A cysteine in a loop, just ahead of a helix that carries a second one, is the most distinctive residue of this site on the target, a bacterial HMA domain-containing protein. The binder is an 88-residue minibinder that meets it with helices 2 and 3. All structures and binding effects here are computed estimates, which only experiments could confirm.

Target sequence: MKYKVNLSGLHCKGCRNLIKLSLEEADFANVQVNPEKKTAMFETDNKPEEIKKILDKVFKDLKGYGYSNIVNDE

Starting binder: SIEEKREEIIEKYLKIFKKLMKMIKEGAKDVSIDIIAEVFSNFITEFRNNGVISSKEARRKLKQGDEVRRTVKDPTEAIKKFLDIVFQ

Each round makes one edit to the template, the best design so far, and is judged against it.

## Round 1: R59E

Predicted binding after R59E is weaker. In the template, Arg59 on binder helix 3 hydrogen-bonds to target Ser22 and forms salt bridges with target Glu25 and Asp61. The variant cannot be placed reliably, so its contacts are unknown, but glutamate would probably be repelled by those acidic residues.

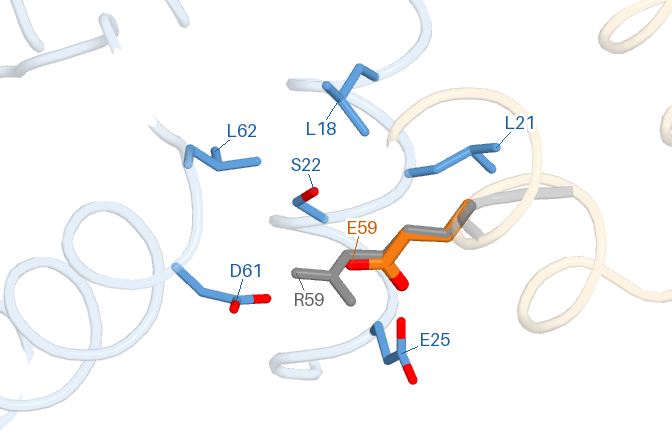
R59E laid onto the template's pose near target Ser22, Glu25 and Asp61, with the old side chain gray, the new one orange and target residues blue. Dashes in these pictures mark polar contacts in a single prediction; a bond that most other predictions lack is treated as absent in the text.

## Round 2: R48E

R48E leaves predicted binding about where it was. Arg48, on binder helix 2, lies against target Leu21 and pairs with target Glu24; glutamate loses the salt bridge and only grazes Leu21. That ion pair seems dispensable, and the template stays.

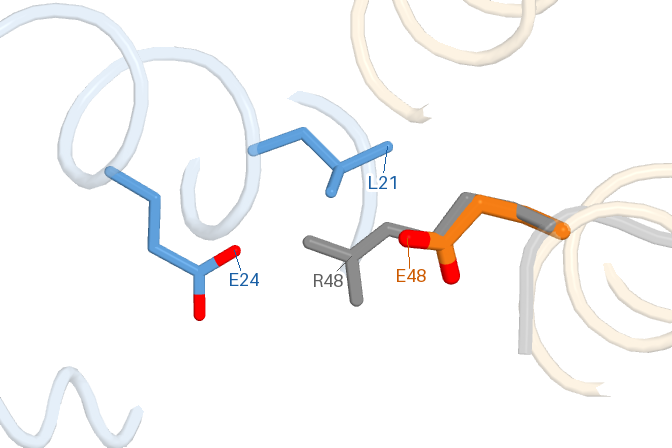
R48E beside target Leu21 and Glu24.

## Round 3: L62F

The computed verdict on L62F is that binding worsens. Leu62, on binder helix 3, rests against target Asn17 and Leu18. With phenylalanine, no dependable binding arrangement emerges. The larger, rigid ring may not fit the space that leucine fills.

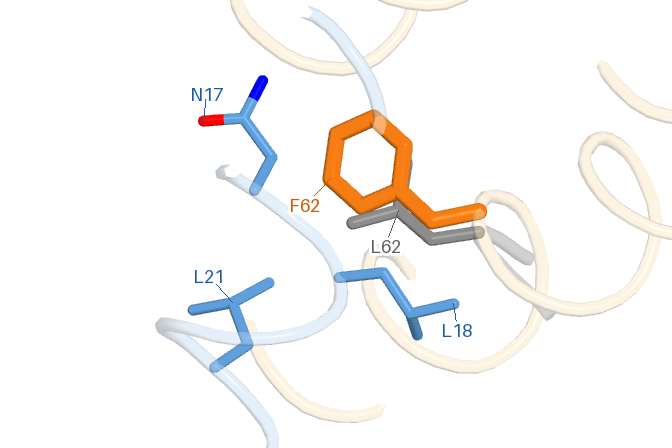
L62F near target Asn17, Leu18 and Leu21.

## Round 4: A58L

Under A58L, modelled binding to the target is worse. Ala58, on binder helix 3, just brushes target Leu21. Leucine might seem a natural hydrophobic partner, but the variant's position on the target is uncertain, perhaps because the extra bulk crowds the interface.

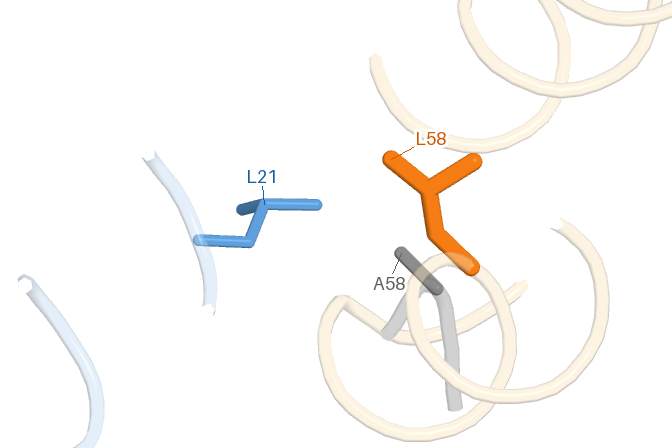
A58L next to target Leu21.

## Round 5: A37Y

A37Y is predicted to give a better binder. Ala37, on binder helix 2, has no lasting contact with the target, whereas tyrosine reaches target Cys12, Gly14 and Cys15. Glycine has no side chain, which plausibly leaves room for a broad ring to settle by the cysteines.

Binder Ser41 also gains packing with target Asn17, and binder Arg69 with target Cys15, while binder Thr45 loses its hydrogen bond and packing with Asn17. A37Y joins the template.

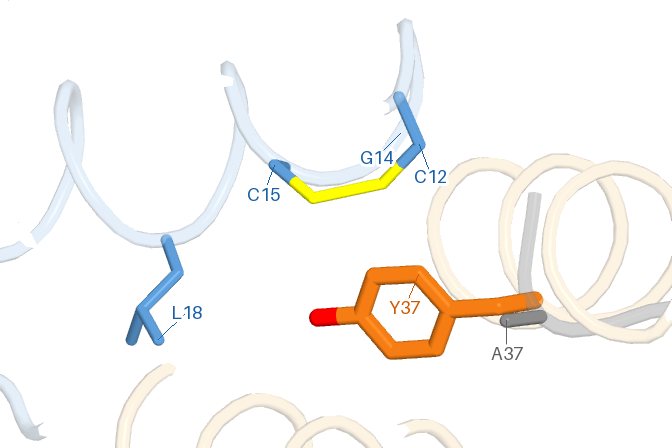
A37Y with target Cys12, Gly14, Cys15 and Leu18.

## Round 6: R59N

Following R59N, the binder is expected to hold the target far less tightly. Binder Arg59 now lies along target Leu21, Ser22 and Glu25, with its hydrogen bond and salt bridges intact. The variant yields no trustworthy placement. Short, neutral asparagine presumably lacks both the reach and the charge to engage target Glu25 and Asp61.

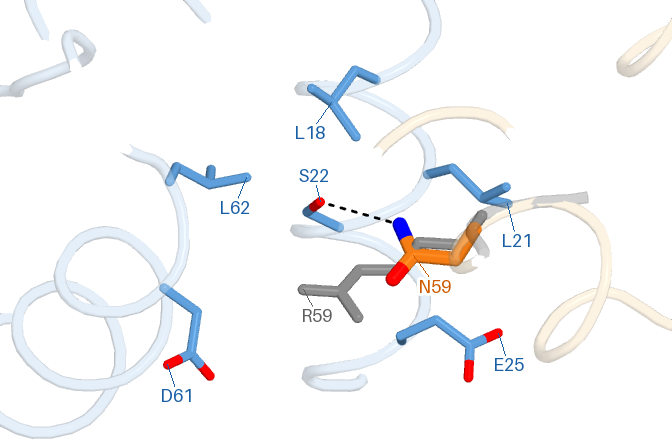
R59N near target Ser22, Glu25 and Asp61.

## Round 7: P75K

Computed binding after P75K is about the same. Position 75 is on binder helix 4, where neither proline nor lysine keeps contact with the target, so the added charge has no evident partner. The template keeps proline.

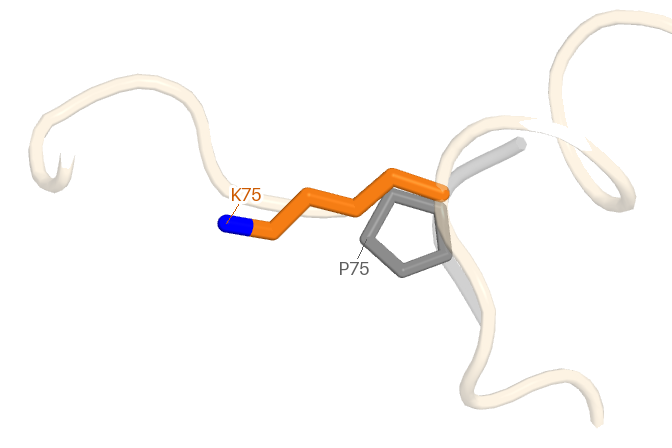
P75K, with no target residue close enough to draw.

## Round 8: R69W

R69W moves predicted binding neither up nor down to any real extent. Arg69, on binder helix 3, touches target Cys12 and Cys15; tryptophan touches His11 and Cys12 instead. Binder Glu38 also loses contact with target Gly14. The ring appears to trade one patch for another, and it is not kept.

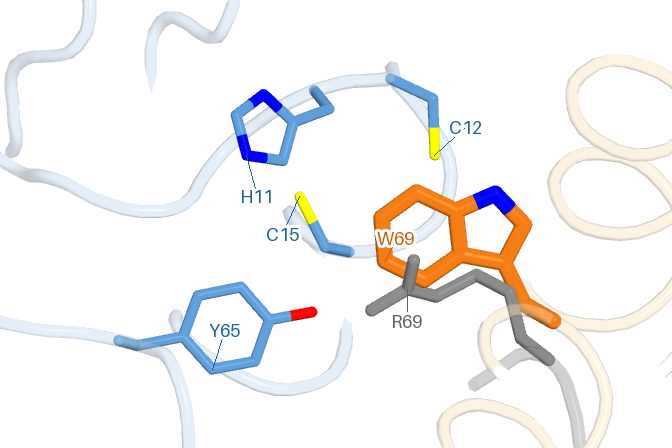
R69W among target His11, Cys12, Cys15 and Tyr65.

## Round 9: T45M

The modelled verdict on T45M is that binding improves greatly. Thr45, on binder helix 2, only skims target Asn17 in this template. Methionine lies across both Asn17 and Leu21, and its long, flexible, nonpolar side chain probably covers surface that threonine cannot reach.

Binder Lys63 gains a hydrogen bond to the backbone of target Asp61. Meanwhile, binder Ser41 loses its hydrogen bond to the target Gly14 backbone and its packing with Asn17, and binder Asn42 loses a hydrogen bond to Asn17. The gains apparently outweigh these losses. The template becomes A37Y+T45M.

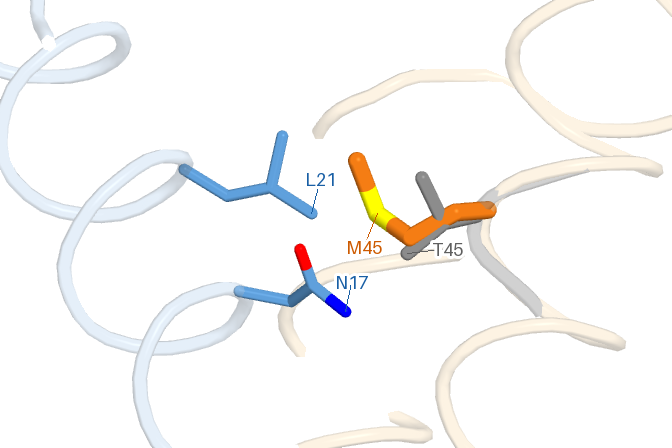
T45M beside target Asn17 and Leu21.

## Round 10: T71E

Under T71E, predicted binding is essentially unaffected. Although position 71 is on binder helix 3, neither threonine nor glutamate engages the target consistently. The edit is not carried forward.

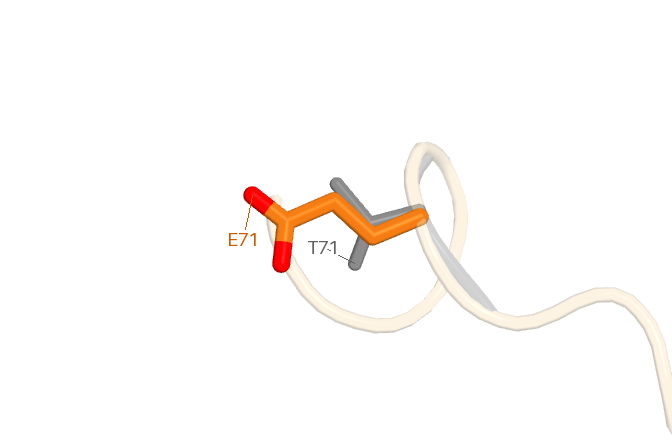
T71E, with no target residue within drawing range.

## Round 11: D66S

D66S is predicted to give a worse binder. Asp66, on binder helix 3, sits against target Leu18 and Tyr65 and hydrogen-bonds to the tyrosine. Serine hardly reaches either and loses the bond, and binder Arg69 slips off target Cys15. Being polar seems insufficient here without aspartate's length or its carboxylate, a strong hydrogen-bond acceptor.

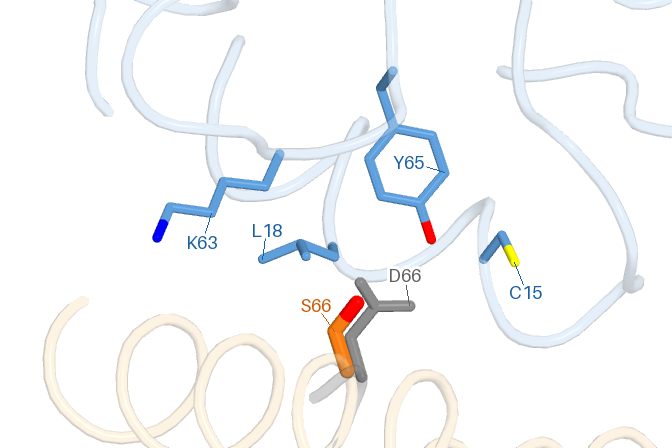
D66S near target Leu18 and Tyr65.

## Round 12: R59K

Following R59K, the binder is expected to grip the target less tightly. Like arginine, lysine at binder position 59 lies against target Leu21 and Ser22 and pairs with Glu25 and Asp61, but the hydrogen bond to Ser22 disappears. Together with R59E and R59N, this suggests that charge is only part of the requirement: arginine's broad guanidinium group can serve the serine and the acids at once.

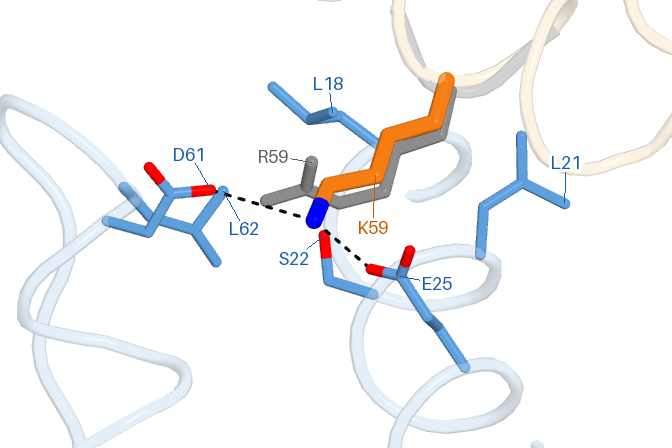
R59K with target Leu21, Ser22, Glu25 and Asp61.

## Round 13: E3L

Modelled binding after E3L is much the same. Position 3, on binder helix 1, makes no sustained target contact as glutamate or leucine, so the added hydrophobic surface has no target surface to cover. The template is unchanged.

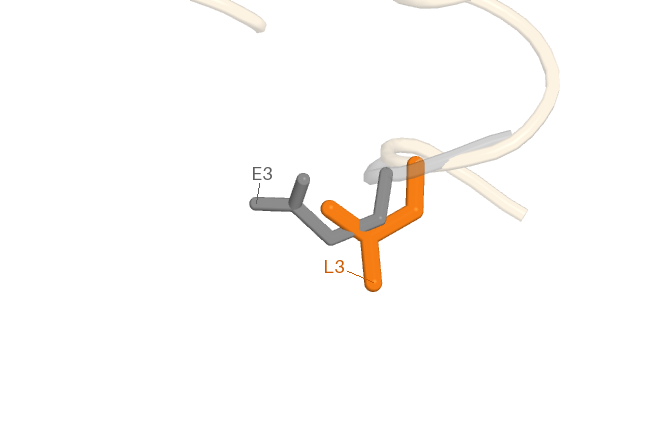
E3L, with no target residue near enough to show.

## Round 14: K63P

K63P pushes predicted binding sharply downward. Lys63, on binder helix 3, rests against target Asp61, forming a salt bridge with its side chain and a hydrogen bond to its backbone. Proline gives all this up and only brushes target Leu18.

Binder Tyr37 also loses target Cys15, and binder Arg59 loses its Ser22 packing and Glu25 salt bridge. New contacts, from binder Ser41 to target Asn17 and binder Asn42 to target Arg16 and Asn17, do not compensate. Proline may distort the helix, so the drop cannot be assigned to the missing charge alone.

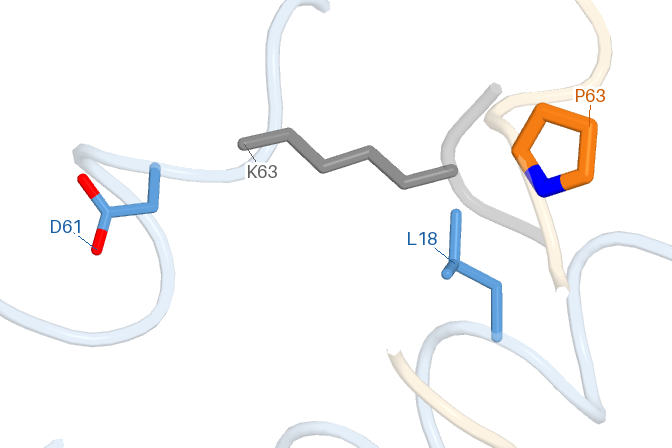
K63P near target Leu18 and Asp61.

## Round 15: F43L

The computed verdict on F43L is that binding holds about steady. Position 43 is on binder helix 2, but neither side chain stays in touch with the target. The smaller hydrophobic residue seems tolerated, and the template keeps phenylalanine.

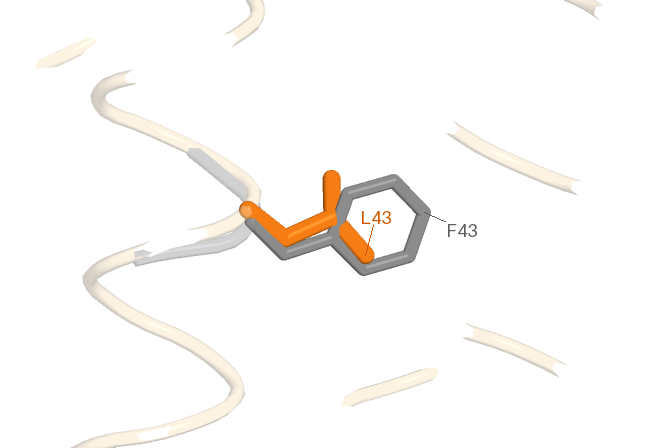
F43L, with no target residue close enough to appear.

## Round 16: R70Q

Under R70Q, modelled binding is largely unaffected. Arg70, on binder helix 3, leans against target Lys63, another positive residue. Neutral glutamine hydrogen-bonds to that lysine's backbone, and binder Leu62 gains contact with target Leu21. These contacts look favorable and do not explain the flat result. The edit is not kept.

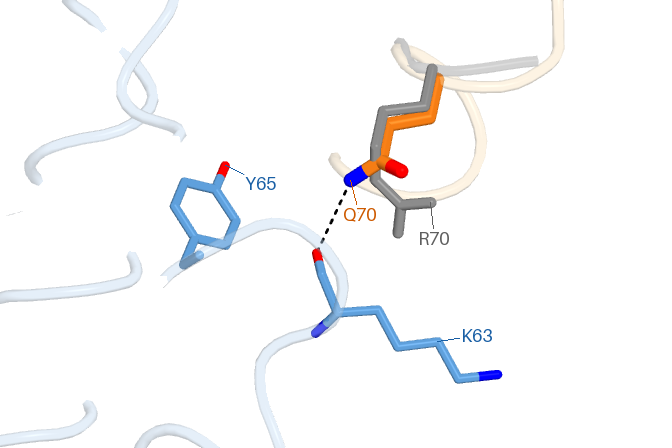
R70Q beside target Lys63 and Tyr65.

## The resulting design

The best design overall is A37Y+T45M. It is predicted to bind far better than the starting binder, with a confidently modelled interface.

Final binder: SIEEKREEIIEKYLKIFKKLMKMIKEGAKDVSIDIIYEVFSNFIMEFRNNGVISSKEARRKLKQGDEVRRTVKDPTEAIKKFLDIVFQ

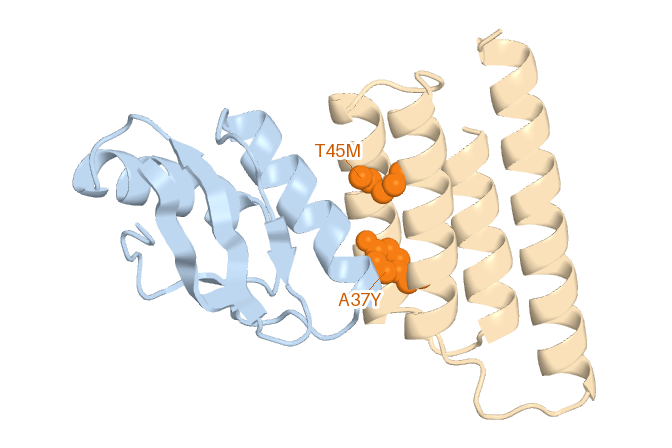
The whole final complex, with the target pale blue, the binder pale orange and the side chains that differ from the start as orange spheres.

## What this target wants

On binder helix 2, the predictions favor side chains that cover more target surface: an aromatic Tyr37 over target Cys12, Gly14 and Cys15, and a long, nonpolar Met45 across target Asn17 and Leu21.

On binder helix 3, they favor keeping the original chemistry. Arg59 serves target Ser22, Glu25 and Asp61, Lys63 also holds Asp61, and Asp66 hydrogen-bonds to target Tyr65. Leu62 fits against target Asn17 and Leu18, while position 58 does better small.

The predictions argue against extra bulk at binder positions 58 and 62, proline at 63, serine at 66, and replacing Arg59, even with lysine. The edits tried at contact positions 48, 69 and 70 make little computed difference, as do those away from the interface at 3, 43, 71 and 75.